User: The target is a PadR family transcriptional regulator from Bacteroidota.

Target sequence: MNESIGSLEETILLLVLVMQDEAYGVSVGEEYQKQTGKSISIPAIHTVLKRLEKKGFLTSTMGGATTERGGRKKRLFEITKSGYKIIADLRDTRNNLWKIAPQLNMA

Starting binder: SLREELKAIVEKMRKAKTEAEFDRLFYEFLGISSAMHATGSPELSRMADRGMDQVLEMHPEAWMPGQ

A model of the two together, with the target as the first chain:
Amino acid sequence: MNESIGSLEETILLLVLVMQDEAYGVSVGEEYQKQTGKSISIPAIHTVLKRLEKKGFLTSTMGGATTERGGRKKRLFEITKSGYKIIADLRDTRNNLWKIAPQLNMA
Amino acid sequence: SLREELKAIVEKMRKAKTEAEFDRLFYEFLGISSAMHATGSPELSRMADRGMDQVLEMHPEAWMPGQ
Repeated sequence: MNESIGSLEETILLLVLVMQDEAYGVSVGEEYQKQTGKSISIPAIHTVLKRLEKKGFLTSTMGGATTERGGRKKRLFEITKSGYKIIADLRDTRNNLWKIAPQLNMA
Repeated sequence: SLREELKAIVEKMRKAKTEAEFDRLFYEFLGISSAMHATGSPELSRMADRGMDQVLEMHPEAWMPGQ
């Protein structure tokens, strides 16, 4: 099956990795805006998270209460070994290309 | 009941006319889903999860940014 992921999926996987046990739909959307300066709807975040979980790159559990929503449960996401590997491979490819790219002064 | 609340919010979202209205209703949906999972009932949890699948399919153009 298709093992590739798009740029948005890669970004969201990285956000889940960075956020560790604090990643859920709303918090990922907030961190996405903080880190990229771009807005994204919360339903769109949930669609990507669900897609990544179906591909085996994330797992999720219904987590414990937090004060943010008065003790409401939320679905917490964690990156899997496969998810980590796919973004690490993308990083390594990108790093290799940067190493061999000519230095240009584009300021 | 939570079952009735879920059905009602899903139908409101199906009839939403703007993305802003849909997004606002999505937060209400998340609250209902959270309450259903908090009951500990596997049946209510499955119903909430099926509801999520339904609402995410309603406006695919809004959810297809991950190309």

All structures and binding effects here are model predictions, not experimental findings.

Is S41->D/D49->E likely to make the binder stickier toward the target?

Advisor: Yes, likely stickier, and both substitutions carry forward. Binder position 41, in a loop, has no stable target contact before or after. Position 49, in helix 3, keeps its salt bridge to target R75. The longer glutamate may reach that arginine more comfortably, but this design alone cannot divide the credit.

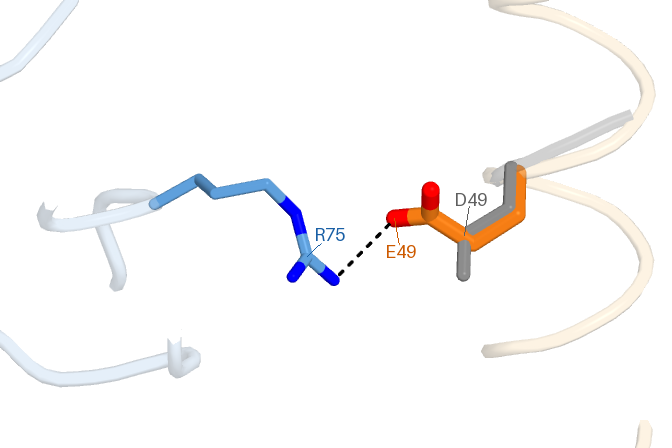
D49->E beside target R75, with the old side chain gray, the new one orange and the target blue. Dashes in these pictures mark polar contacts in a single prediction; a bond that most other predictions lack is treated as absent in the text.

User: How does H59->A stack up against the best design so far?

Advisor: Far behind it in predicted binding. Binder H59, in helix 3, hydrogen-bonds to target S41 and rests against target P43 and A44. Alanine has neither the ring nor its polar nitrogens, which may be why the binder can no longer be placed reliably.

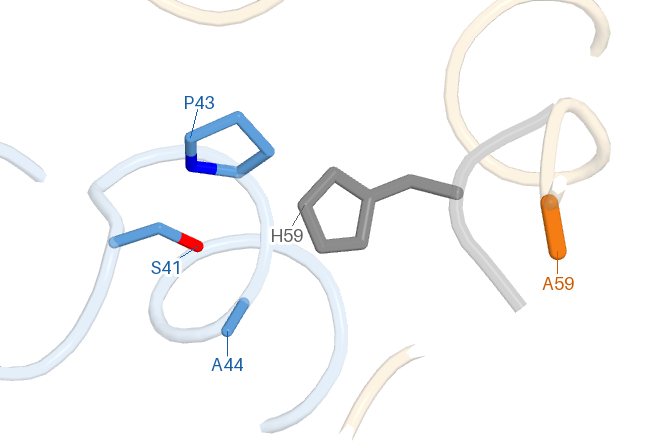
H59->A overlaid on the earlier pose, with target S41, P43 and A44.

User: D23->E: keep or toss, binding-wise?

Advisor: Toss; predicted binding worsens sharply. Binder D23, in helix 2, lies against target P43, and with glutamate no dependable complex emerges. The charge is unchanged, so the extra length may be the difficulty.

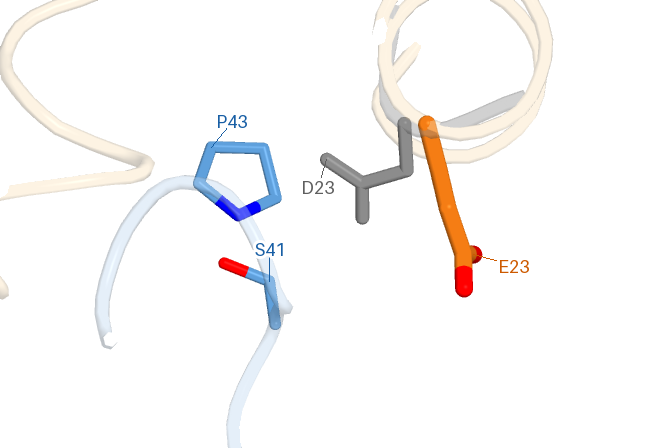
D23->E overlaid on the earlier pose, near target S41 and P43.

User: Up, down, or flat: binding after D23->E/E61->K?

Advisor: Far down, by prediction, with the binding position uncertain. Besides altering the contact with target P43 again, this reverses the charge of binder E61 in helix 3, which pairs with target R51. Lysine could repel that arginine, but D23->E is already very costly alone.

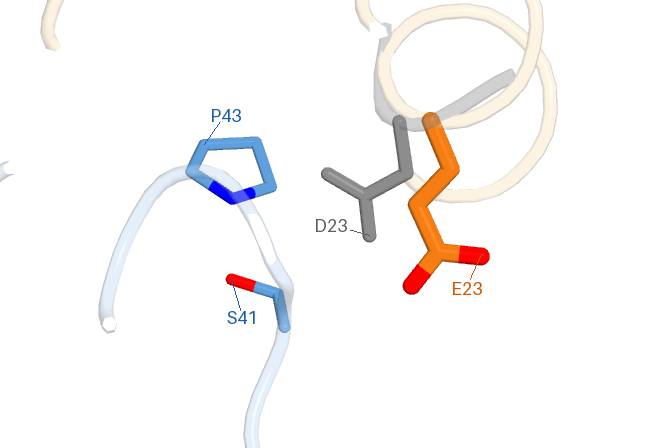
The D23->E part of the pair on the earlier pose, with target S41 and P43.

User: Is D23->E/H37->Y likely to make the binder stickier?

Advisor: No, likely much less sticky. Binder H37, in helix 2, nestles against target M62 and K73, and the variant has no convincing bound arrangement. Tyrosine might be too bulky there, though the accompanying D23->E hides its individual effect.

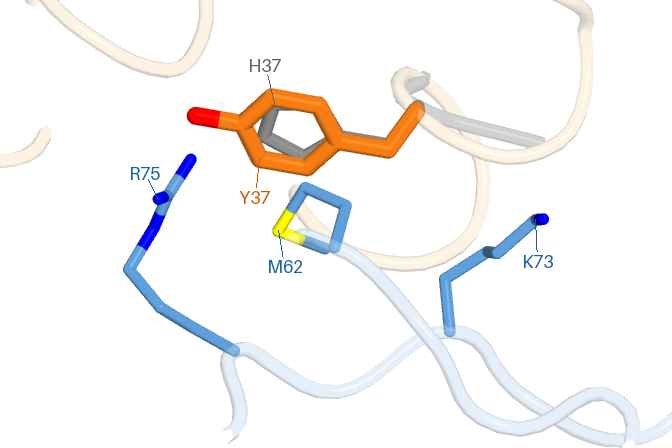
H37->Y overlaid on the earlier pose, with target M62, K73 and R75.

User: How does S34->N/E61->Y compare with the best design so far?

Advisor: It is predicted to fall far behind. Binder S34, in helix 2, hydrogen-bonds to the backbone of target K73, a spacing the larger asparagine may not suit. Tyrosine at binder 61 removes the charge that pairs with target R51. Either or both could account for the unreliable docking.

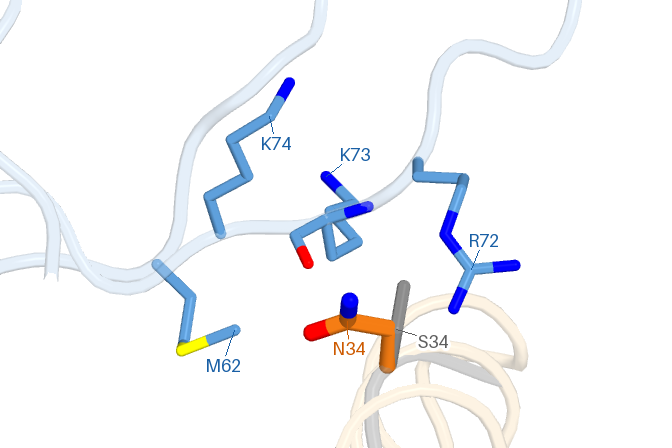
S34->N overlaid on the earlier pose, with target M62, R72, K73 and K74.

User: Keep or toss F26->Y/G31->Q?

Advisor: Toss; modelled binding is much worse, with no trustworthy placement. In helix 2, binder F26 sits against target I42, P43 and H46, while binder G31 only grazes target R72. Burying a hydroxyl could be costly, as could adding a side chain where glycine has none, but the two effects are not separated.

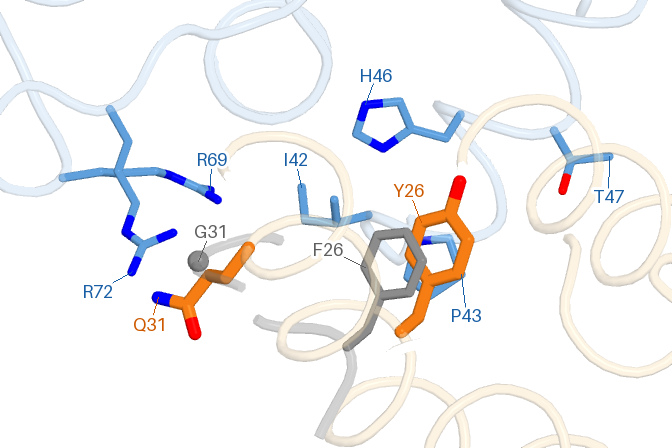
F26->Y/G31->Q with target residues including I42, P43, H46 and R72.

User: Does binding go up, down or stay flat after Y27->L/E49->D?

Advisor: Down steeply in the prediction, leaving the new contacts unclear. Binder Y27, in helix 2, covers the hydrophobic target residues V26 and I42, and leucine offers less surface for that. Aspartate at binder 49 shortens the acid reaching toward target R75. The loss cannot be assigned from this pair alone.

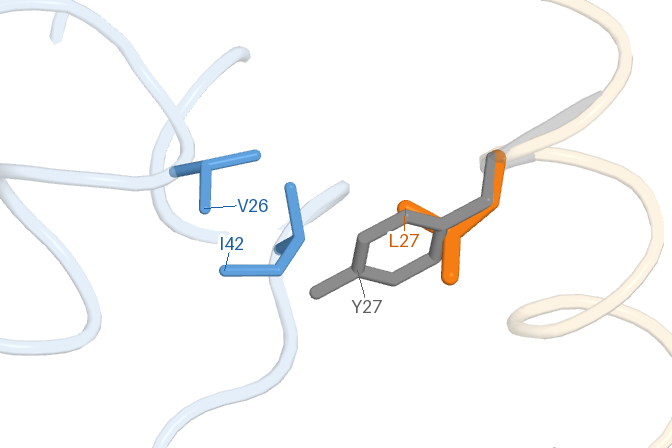
Y27->L overlaid on the earlier pose, with target V26 and I42.

User: Is R50->Q likely to make the binder stickier?

Advisor: No, likely less sticky. Neither residue at this helix 3 position contacts the target consistently, yet binder L56 and H59 both lose their packing against target P43. The effect seems indirect, perhaps a shift in how the helix sits; the contacts do not reveal the cause.

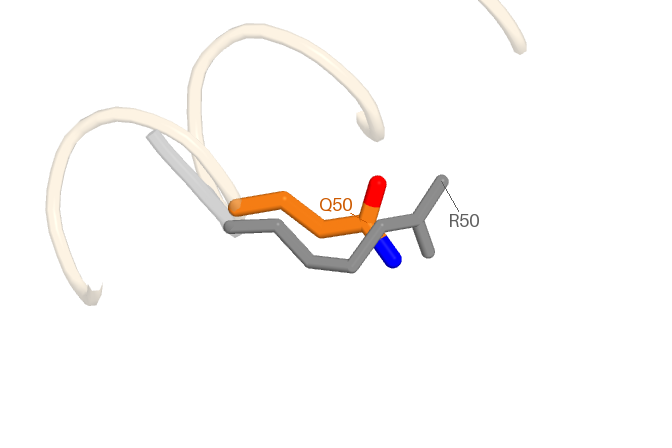
R50->Q, with no target residue near enough to draw.

User: Where does D23->L/F26->Y stand against the best design so far?

Advisor: Far behind on computed binding, without a well-defined complex. Both original binder residues touch target P43. Leucine removes a charge and adds bulk, while tyrosine adds a hydroxyl. Both designs containing F26->Y fare poorly, but neither tests it alone.

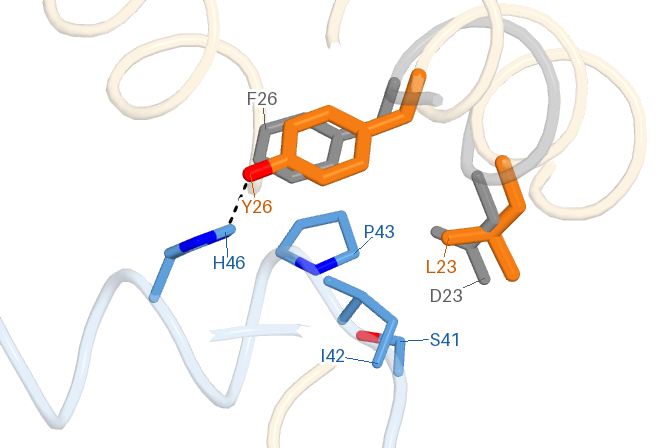
D23->L/F26->Y with target S41, I42, P43 and H46.

User: E49->D by itself: keep or toss?

Advisor: Toss; expected binding drops greatly. This restores the starting aspartate while retaining binder D41, so glutamate matters in this background, plausibly for its reach to target R75. Reach is not the whole story, though: aspartate makes that salt bridge in the starting design, whereas this variant finds no reliable fit.

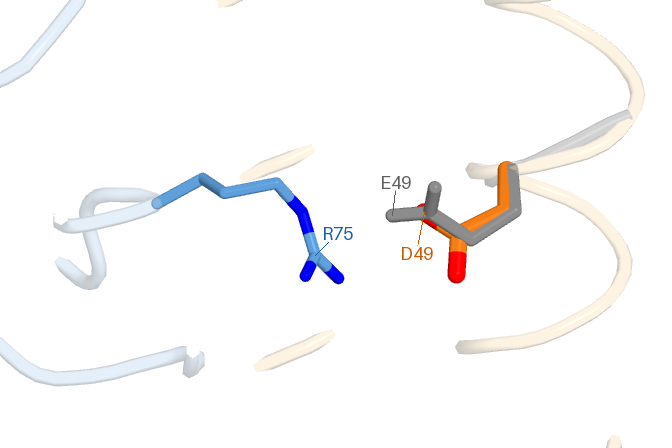
E49->D overlaid on the earlier pose, beside target R75.

User: Up, down, or flat after D23->A?

Advisor: Predicted binding is far down, and the binder's placement is uncertain. Trimming the side chain that meets target P43 hurts, as lengthening it does. Aspartate's combination of size and charge may matter, although a packing contact alone does not explain such sensitivity.

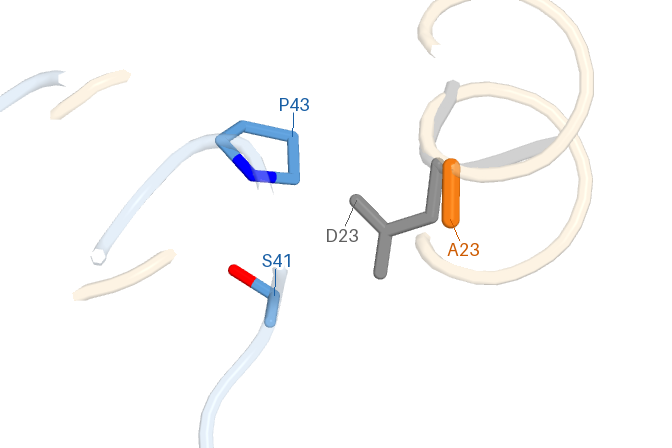
D23->A overlaid on the earlier pose, with target S41 and P43.

User: Should Y27->F/E61->A make the binder stickier?

Advisor: No, it is likely far less sticky, with no dependable bound structure. Phenylalanine retains the ring that meets target V26 and I42 but lacks the hydroxyl, and alanine cannot form the salt bridge to target R51. Either loss might be responsible.

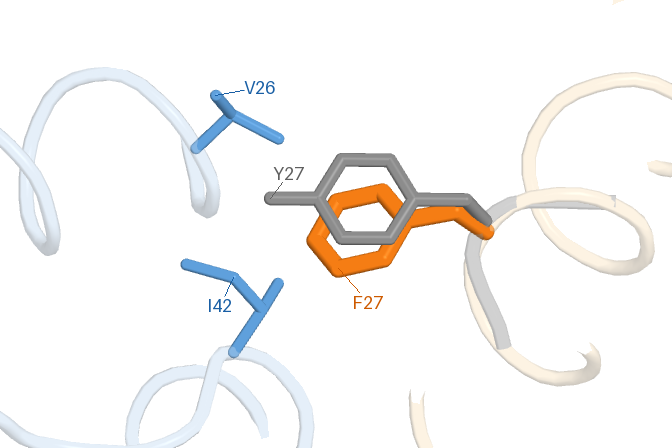
Y27->F overlaid on the earlier pose, with target V26 and I42.

User: How does H59->F stack up against the best design so far?

Advisor: Far behind, as modelled, and it cannot be docked with confidence. Phenylalanine still offers a ring to target P43 and A44, but cannot hydrogen-bond to target S41. Together with the alanine result, this suggests that the site needs histidine's polarity or its particular shape.

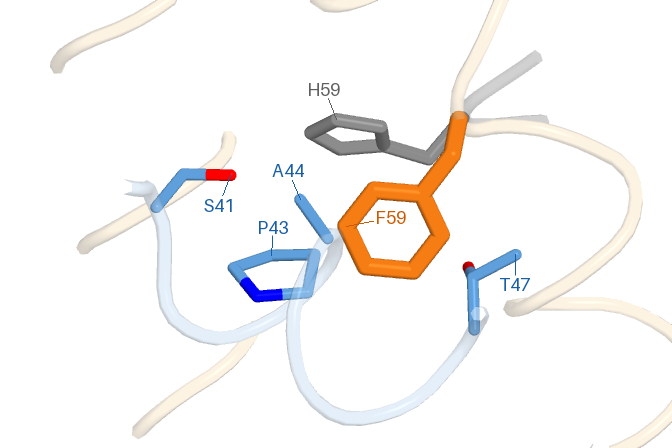
H59->F overlaid on the earlier pose, with target S41, P43, A44 and T47.

User: F26->H: keep or toss?

Advisor: Toss; binding is predicted to weaken greatly, and no clear interface remains. Histidine is smaller and more polar than phenylalanine, so it probably makes a poorer cover for the largely nonpolar patch of target I42, P43 and H46.

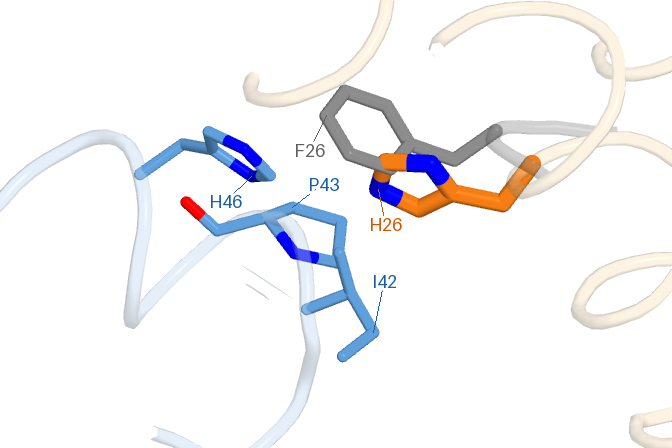
F26->H with target I42, P43 and H46.

User: Up, down, or flat: binding after D23->H/L30->D?

Advisor: Far down in the prediction, with no credible placement. Histidine puts a ring at the sensitive binder position beside target P43. Binder L30, in helix 2, leans on target H46, and aspartate would replace that hydrophobic surface with a charge that is costly to bury. Both may contribute.

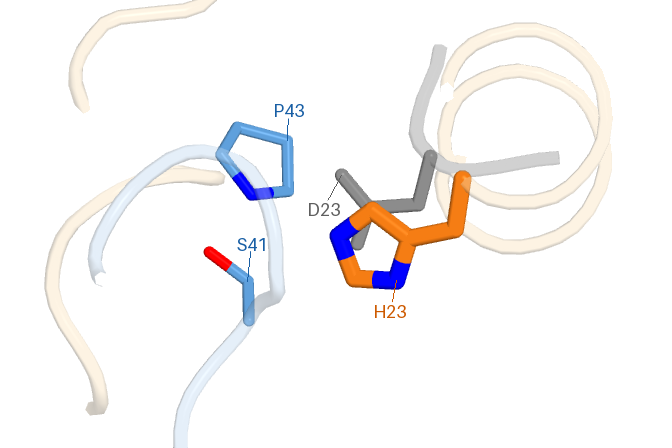
D23->H with target S41 and P43.

User: Is P60->E likely to make the binder stickier?

Advisor: Yes, likely much stickier, so it carries forward. Binder P60, in helix 3, has no lasting target contact, whereas E60 forms a salt bridge with target R51. Elsewhere, binder E19 gains a hydrogen bond to target S41, and binder P65 loses its contacts with target L8 and I40. The new charge pair probably helps, and removing proline may also let the backbone settle differently.

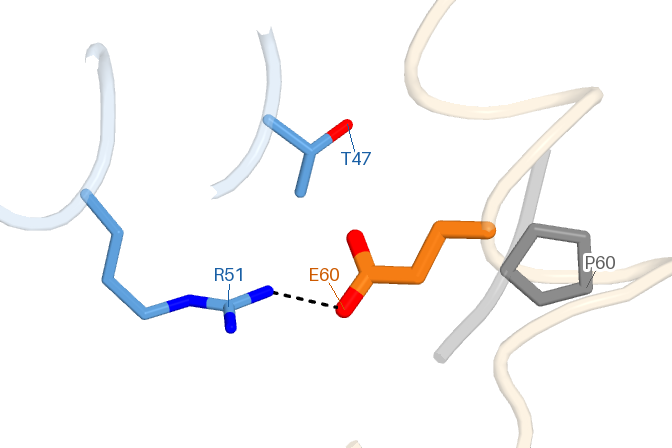
P60->E with target T47 and R51.

User: Which design is best overall?

Advisor: The one carrying S41->D/D49->E/P60->E. It is predicted to bind far better than the start, and its interface is modelled with confidence.

Final sequence: SLREELKAIVEKMRKAKTEAEFDRLFYEFLGISSAMHATGDPELSRMAERGMDQVLEMHEEAWMPGQ

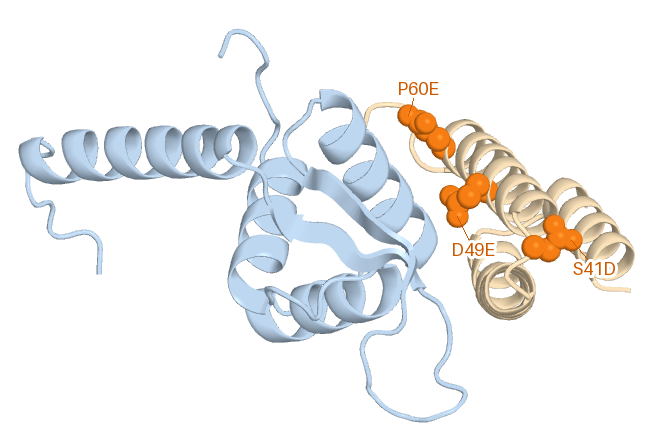
The final complex, with the target pale blue, the binder pale orange and the side chains from S41->D/D49->E/P60->E as orange spheres.

User: What does this target want from a binder?

Advisor: The predictions favor a hydrophobic center over target I42, P43 and H46, supplied by the binder's aromatic F22, F26 and Y27 and its aliphatic L30, M52 and L56. Binder H37 extends the packing to target M62 and K73, and binder M64 to target A44 and T47.

Around that center, they favor acids facing the target's basic residues: binder E49 with target R75, binder D53 with target K50, and binder E60 with target R51. Hydrogen bonds link binder E19 and H59 to target S41, and binder S34 to the backbone of target K73. Many of these roles rest on modelled contacts or paired substitutions. Single substitutions give the clearest support for a short acid at binder 23, a nonpolar ring at 26, histidine at 59, and glutamates at 49 and 60.

The predictions argue against resizing binder D23, making F26 more polar, shortening E49, or giving H59 a nonpolar replacement. They also favor retaining binder R50, even though it has no steady contact with the target.